Student: The target is a bacterial YlbF family regulator: MAGIFDMAKDLGNALARTDEYQNLKRASDAAEEDRDLVDLKNRIQSIEAELQASLQSGQEPSEELRSSYAKTAEELQAMPAFQRVIAAQTNFEKIMYKVNETVAKGIEEGAQSRIIIAS

The starting design is a 77-residue minibinder: SKENYFDIDPFIELLRFGQELLNALKSGKLSKKEIKEKIDEFLEAFKKMPPFFFVFNDEHSFFGKLLKEIEEIKKKQ

Predicted structure:
């Protein structure tokens, strides 16, 4: 592997050890064990397939089908286990945003340093 | 109830966009630039959806399959 890809793998390993990632993994594992949440996820995926099939056939989805999806989505959003996953995901995304900013700053500084050295 | 409201209309429009993108990719008639522009436009619309879509986007969902296809196209670049 090139040197930059080895560094990226090391960064991935470090990210996996953060509190934010560990909390996301814990919340995700708990969500997979929540029977009511899994049932709602299966239901909403089934309704999504019907919505997609209607669109693929050139038909507008029925109001019954649209209402069923919206109601199921609202039930899912109200579940504490789901809310914990979303909160944990949001916190990890903040870490990833900072990582991306830091990489961008490093690229900018590296380009300036190479210019100075070459002159 | 209102605190957990879900607006189905933006979701339906995203499904339409995703299907149109998939059809355009399969047509083989788009330039590399046009493909990139349509993918970028779709991804911008997709990330405006409520975060619960992260839970659904696996190999069993339309969006999960489409996102995987987009990733494969990017690997060829």
């Amino acid at each position: 592997m090139a040197g930059i890809f080895d560094m990226a793998k090391d960064l991935g390993n470090a990210l996996a050890r953060t509190d934010e990632y560990q909390n996301l993994k814990r919340a995700s594992d708990a969500a997979e064990e929540d029977r009511d949440l899994v049932d709602l996820k299966n239901r909403i995926q089934s309704i999504e397939a019907e919505l997609q099939a209607s669109l693929q056939s050139g038909q507008e989805p029925s109001e019954e089908l649209r209402s069923s999806y919206a109601k199921t989505a609202e039930e899912l959003q109200a579940m504490p286990a789901f809310q914990r996953v979303i909160a944990a995901q949001t916190n990890f995304e903040k870490i990833m945003y900072k990582v991306n900013e830091t990489v961008a700053k490093g690229i900018e500084e590296g380009a300036q340093s190479r210019i100075i050295i070459a002159s | 109830s209102k605190e957990n409201y879900f607006d189905i209309d933006p979701f339906i429009e995203l499904l339409r966009f995703g299907q149109e993108l998939l059809n355009a990719l399969k047509s083989g008639k788009l330039s590399k630039k046009e493909i990139k522009e349509k993918i970028d436009e779709f991804l911008e619309a997709f990330k405006k959806m409520p975060p619960f879509f992260f839970v659904f986007n696996d190999e069993h969902s339309f969006f999960g399959k489409l996102l995987k296809e987009i990733e494969e196209i990017k690997k060829k670049q």

Where do they meet?

Tutor: The structures and binding effects we discuss are all computed predictions, not measurements. The target offers a mostly helical surface, with hydrophobic L51, L55, Y69, L76 and F82 among charged residues such as K41, E48, E60 and R66. The binder covers it with helix 1, the loop before that helix, a phenylalanine-rich loop and part of helix 3.

Student: In the binder, loop residue D58 forms a salt bridge with target K41 and a hydrogen bond with Q45. F62, in helix 3, touches target Q52 and has a backbone hydrogen bond with E48. Is D58F with F62I an upgrade or a downgrade?

Tutor: A predicted downgrade. I62 rests against target E48 and Q52, but F58 finds no stable partner. Losing the salt bridge may hurt, though neither substitution is tested alone.

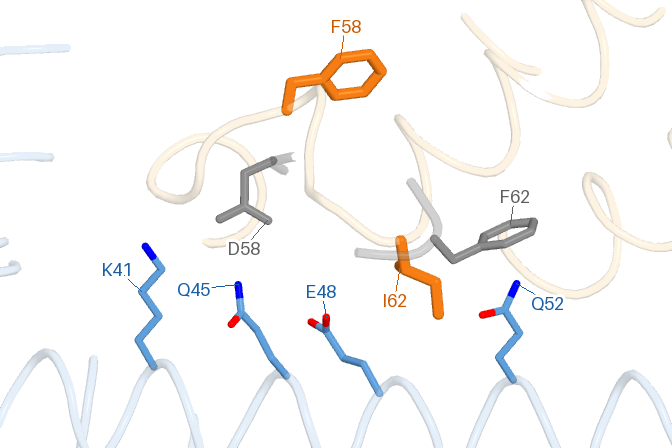
Binder D58F and F62I near target K41, Q45, E48 and Q52, with old side chains gray, new ones orange and target residues blue. Only one of the repeated predictions is pictured each time, with dashes for its possible hydrogen bonds; the description keeps to bonds found in a majority of the models.

Student: Binder D9, in helix 1, pairs with target R66. What happens to binding if we go with D9E?

Tutor: It is predicted to weaken. The longer side chain keeps the salt bridge, so the contacts offer no clear explanation.

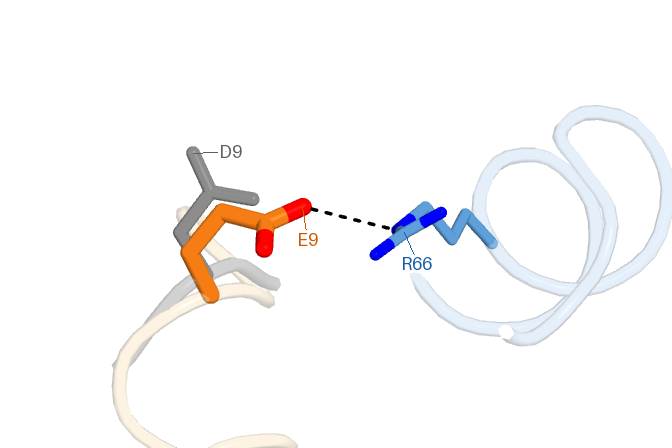
Binder D9E beside target R66.

Student: F11, on the same helix, lies against target E48, L51 and Y69. How does F11W alter the interaction?

Tutor: The modelled interaction is greatly diminished. W11 only grazes target Y69, suggesting that the larger indole cannot settle where the phenyl ring fits.

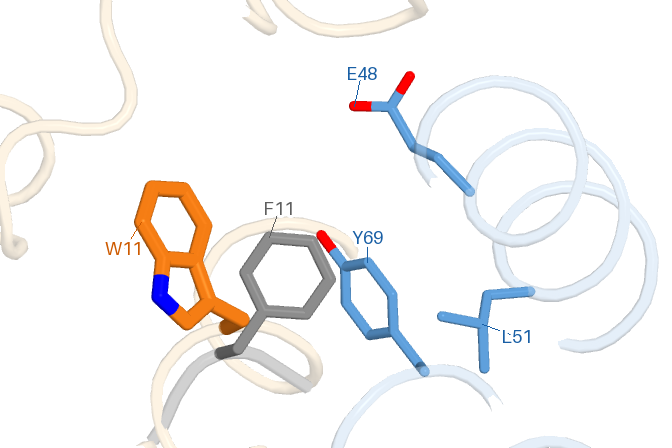
Binder F11W with target E48, L51 and Y69.

Student: In the binder's loops, F6 touches target Y69, A70, A73 and E74, while F54 brushes Q89. Does F6W with F54L do anything to binding at all?

Tutor: Yes, it weakens predicted binding. L54 meets target Q89, while W6 shifts toward L76, Q77 and F82, losing a backbone hydrogen bond with E74. That shift may be costly, but F54L could also contribute.

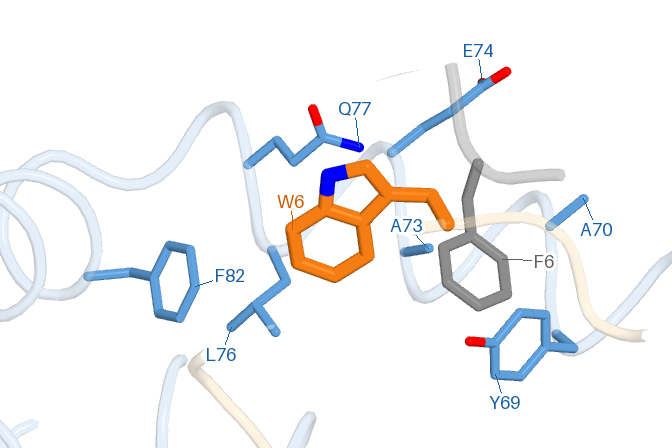
Binder F6W among target Y69, A73, E74, L76, Q77 and F82.

Student: Binder Q19, in helix 1, hydrogen-bonds to target Q52 and touches Q56. Is Q19S a step up or down?

Tutor: Neither; it is a sideways move in the predictions. Serine keeps the bond to target Q52, so the lost Q56 contact seems dispensable.

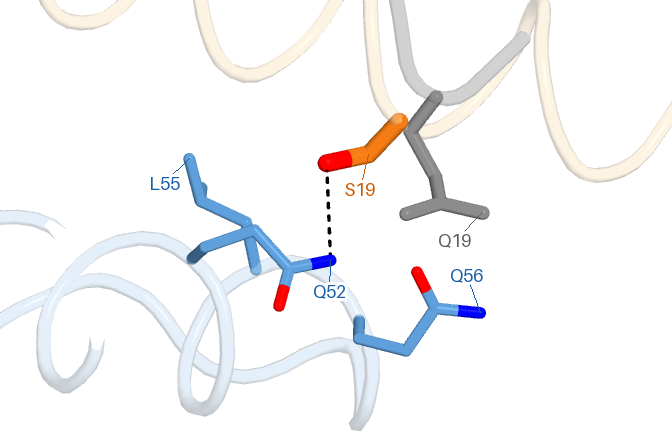
Binder Q19S near target Q52, L55 and Q56.

Student: Binder loop residue N4 touches target E74, Q77 and A78, with a backbone hydrogen bond to Q77. What happens with N4Y?

Tutor: Predicted binding is roughly unchanged. Tyrosine trades the target E74 contact for a hydrogen bond to Q83 and keeps the rest, perhaps an even exchange.

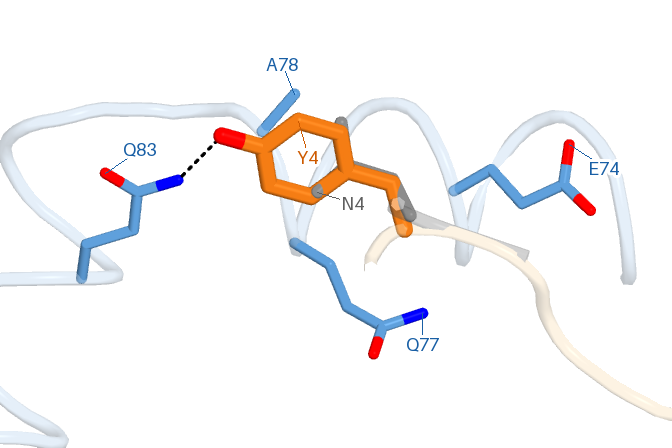
Binder N4Y with target E74, Q77, A78 and Q83.

Student: Binder F63, in helix 3, only skims target E48. How does F63K alter the interaction?

Tutor: The computed interaction is sharply diminished. K63 has no lasting target contact, and binder F6 loses target Y69. The ring may support the binder's own fold, since its direct contact explains little.

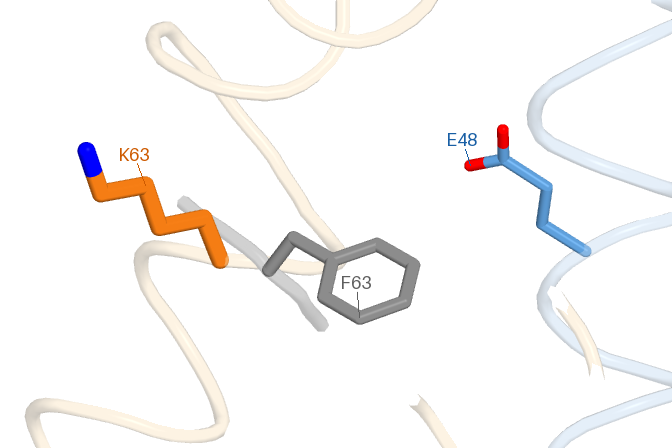
Binder F63K beside target E48.

Student: Still on the starting design, Q19 meets target Q52 and Q56, and F62 meets target E48 and Q52. Does Q19N with F62A do anything to binding?

Tutor: Yes, it strengthens predicted binding, and this mutant becomes the working design. N19 keeps the hydrogen bond to target Q52, and A62 sits against E48 and Q52. Binder I12, F53 and V55 gain contacts with target P61, Y69 and I86, respectively. Smaller side chains may let the binder settle better, but neither substitution can take sole credit.

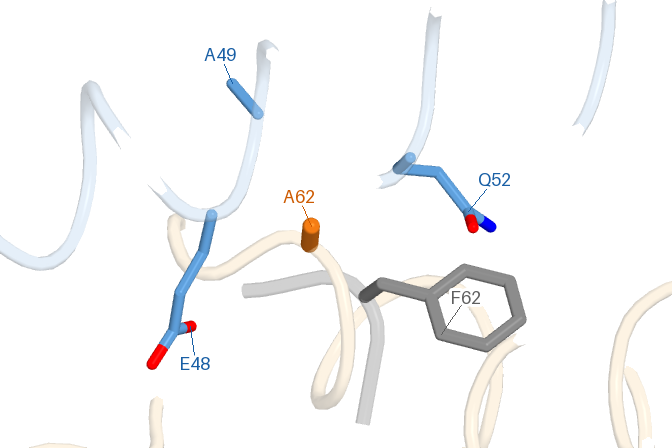
Binder F62A near target E48, A49 and Q52.

Student: Binder I8, in helix 1, leans on target R66 and Y69. Is I8R an upgrade or a downgrade from the working design?

Tutor: A downgrade, by prediction. R8 touches target Y69 and A70 but leaves R66, plausibly because the positive charges repel.

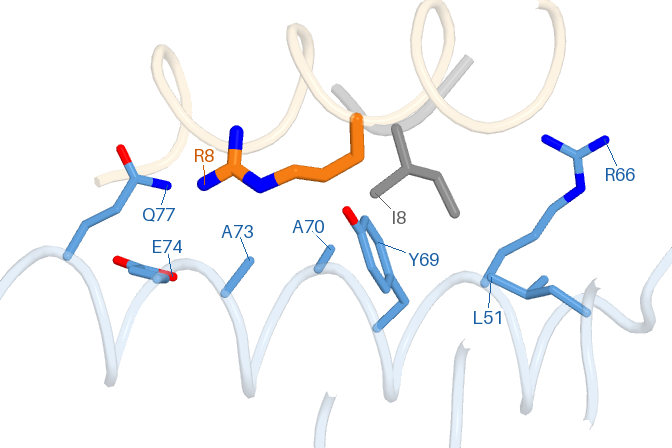
Binder I8R among target residues including R66, Y69 and A70.

Student: And what happens if that same isoleucine against target R66 and Y69 shrinks, with I8V?

Tutor: Predicted binding improves, so I8V joins the working design. Valine keeps both partners, and binder F52 gains target I44. A shorter branched side chain probably fits this spot more comfortably.

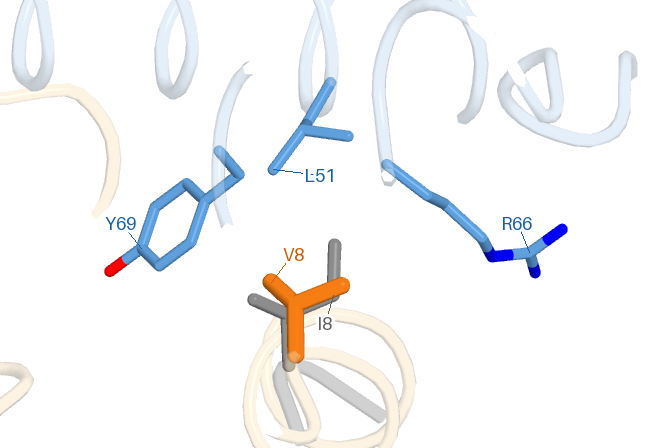
Binder I8V with target L51, R66 and Y69.

Student: Binder loop residue F56 contacts target L37, K41, L76 and F82, with a backbone hydrogen bond to Q45. How does F56H alter the interaction?

Tutor: The modelled interaction is diminished. Histidine keeps target L76 and Q45, reaches I44 and hydrogen-bonds to E48, but loses L37, K41 and F82. The new polar bond apparently cannot replace the phenyl ring's nonpolar coverage.

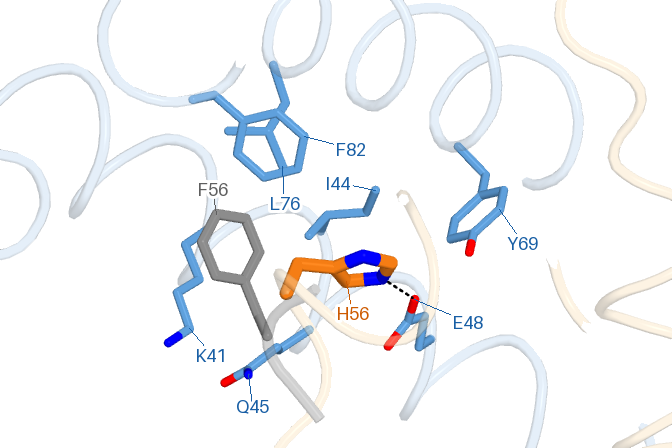
Binder F56H among target K41, I44, Q45, E48, L76 and F82.

Student: Binder R16, in helix 1, forms a salt bridge with target E60, and binder A62 touches E48 and Q52. Does R16K with A62G affect binding at all?

Tutor: Yes, it is expected to weaken it. K16 keeps the bridge and touches target L55, while G62 hardly reaches its partners. Glycine removes a methyl group and tends to destabilize helices, a plausible cause, though the lysine may matter too.

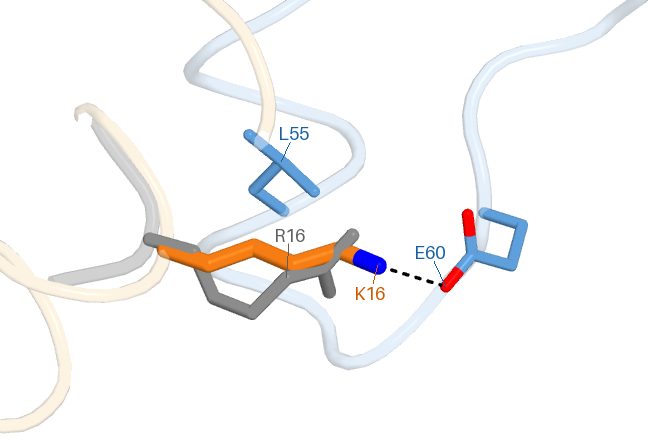
Binder R16K near target L55 and E60.

Student: Binder loop residue Y5 grazes target E74. Is Y5H, together with A62I at the contact with target E48 and Q52, an upgrade or a downgrade?

Tutor: A computed downgrade. H5 gains a backbone hydrogen bond with target E74, and I62 adds A49, so the contacts don't explain it. Isoleucine may suit helix 3 less well than alanine, but its effect isn't isolated.

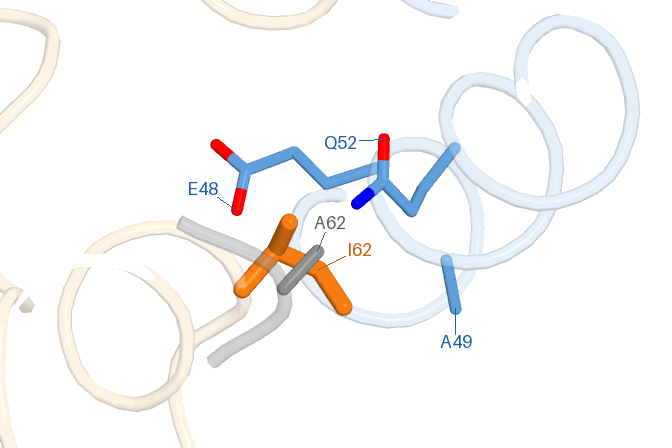
Binder A62I beside target E48, A49 and Q52.

Student: Binder F6 now touches target Y69, A70, A73 and Q77, while binder loop residue F52 nestles among target I44, Y69, A73, L76, Q77 and F82. What happens with F6Y plus F52M?

Tutor: Predicted binding gets weaker. Y6 exchanges target Y69 and A70 for E74, and M52 retains only Q77 and F82. Both cover less hydrophobic surface, so either could be responsible.

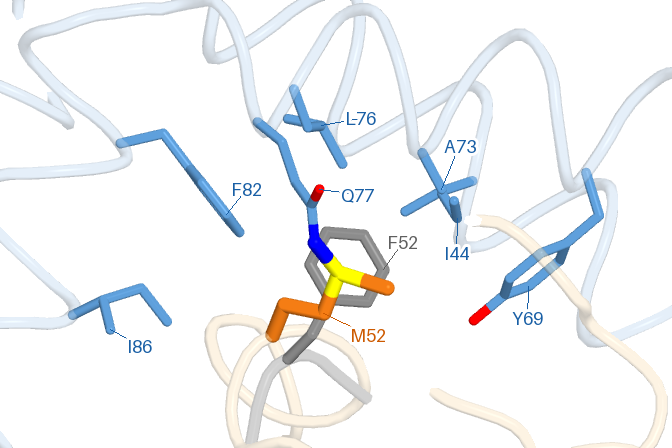
Binder F52M among target I44, Y69, A73, L76, Q77 and F82.

Student: Binder F11 rests on target E48 and L51, and binder R16 pairs with E60. How does F11H with R16L alter the interaction?

Tutor: The predicted interaction is greatly diminished, and the binder's placement is too uncertain to describe new contacts. Histidine is more polar than phenylalanine and leucine cannot form a salt bridge, so both may contribute.

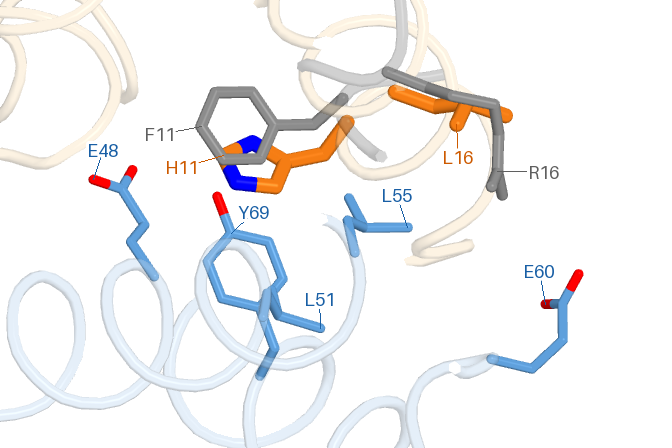
Binder F11H and R16L with target E48, L51, L55, E60 and Y69.

Student: Binder V8 sits against target R66 and Y69. Does V8F do anything to binding?

Tutor: Yes, it weakens it greatly in the predictions. F8 keeps target Y69 but swaps R66 for L51, while binder F6 loses target A70 and binder F52 loses target I44. The ring probably takes too much room and displaces neighboring contacts.

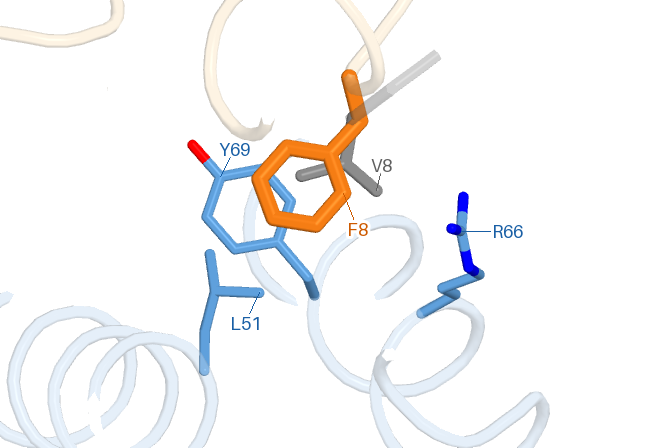
Binder V8F near target L51, R66 and Y69.

Student: Which design is best overall?

Tutor: The working design carrying I8V, Q19N and F62A. It is predicted to bind far better than the start, and its modelled interface is confident. Its sequence is: SKENYFDVDPFIELLRFGNELLNALKSGKLSKKEIKEKIDEFLEAFKKMPPFFFVFNDEHSAFGKLLKEIEEIKKKQ

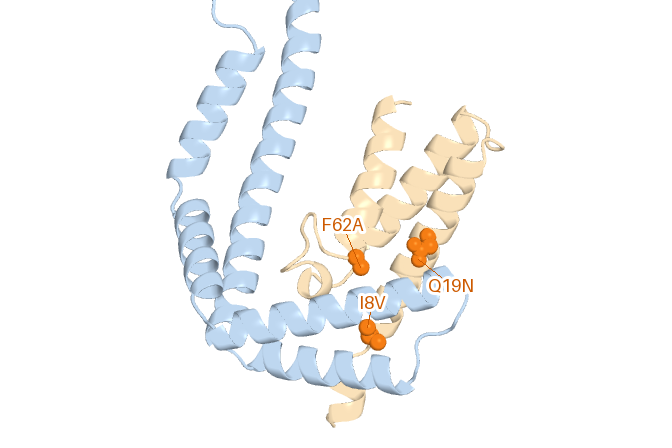
The final complex, with the target pale blue, the binder pale orange and the I8V, Q19N and F62A side chains as orange spheres.

Student: So what does this target want from a binder?

Tutor: The predictions favor phenylalanines spread across its hydrophobic surface: binder F6 over target Y69 and A73, F11 against target L51, and binder F52 and F56 around target L76 and F82. Single substitutions support this at binder positions 11 and 56, while the evidence at 6 and 52 comes from paired changes. Binder position 8 does best with a small branched side chain, valine, against target R66 and Y69.

Around that core, the favored design pairs binder D9 with target R66 and binder R16 with target E60, while N19 hydrogen-bonds to target Q52 and Q56. Compact alanine appears to suit binder position 62, although that position never changes alone.

The predictions argue against extra bulk at binder positions 8 and 11, arginine at 8, a longer acid at 9 and histidine at 56. They also favor keeping binder F63 over a charged lysine, however little of the target that ring touches.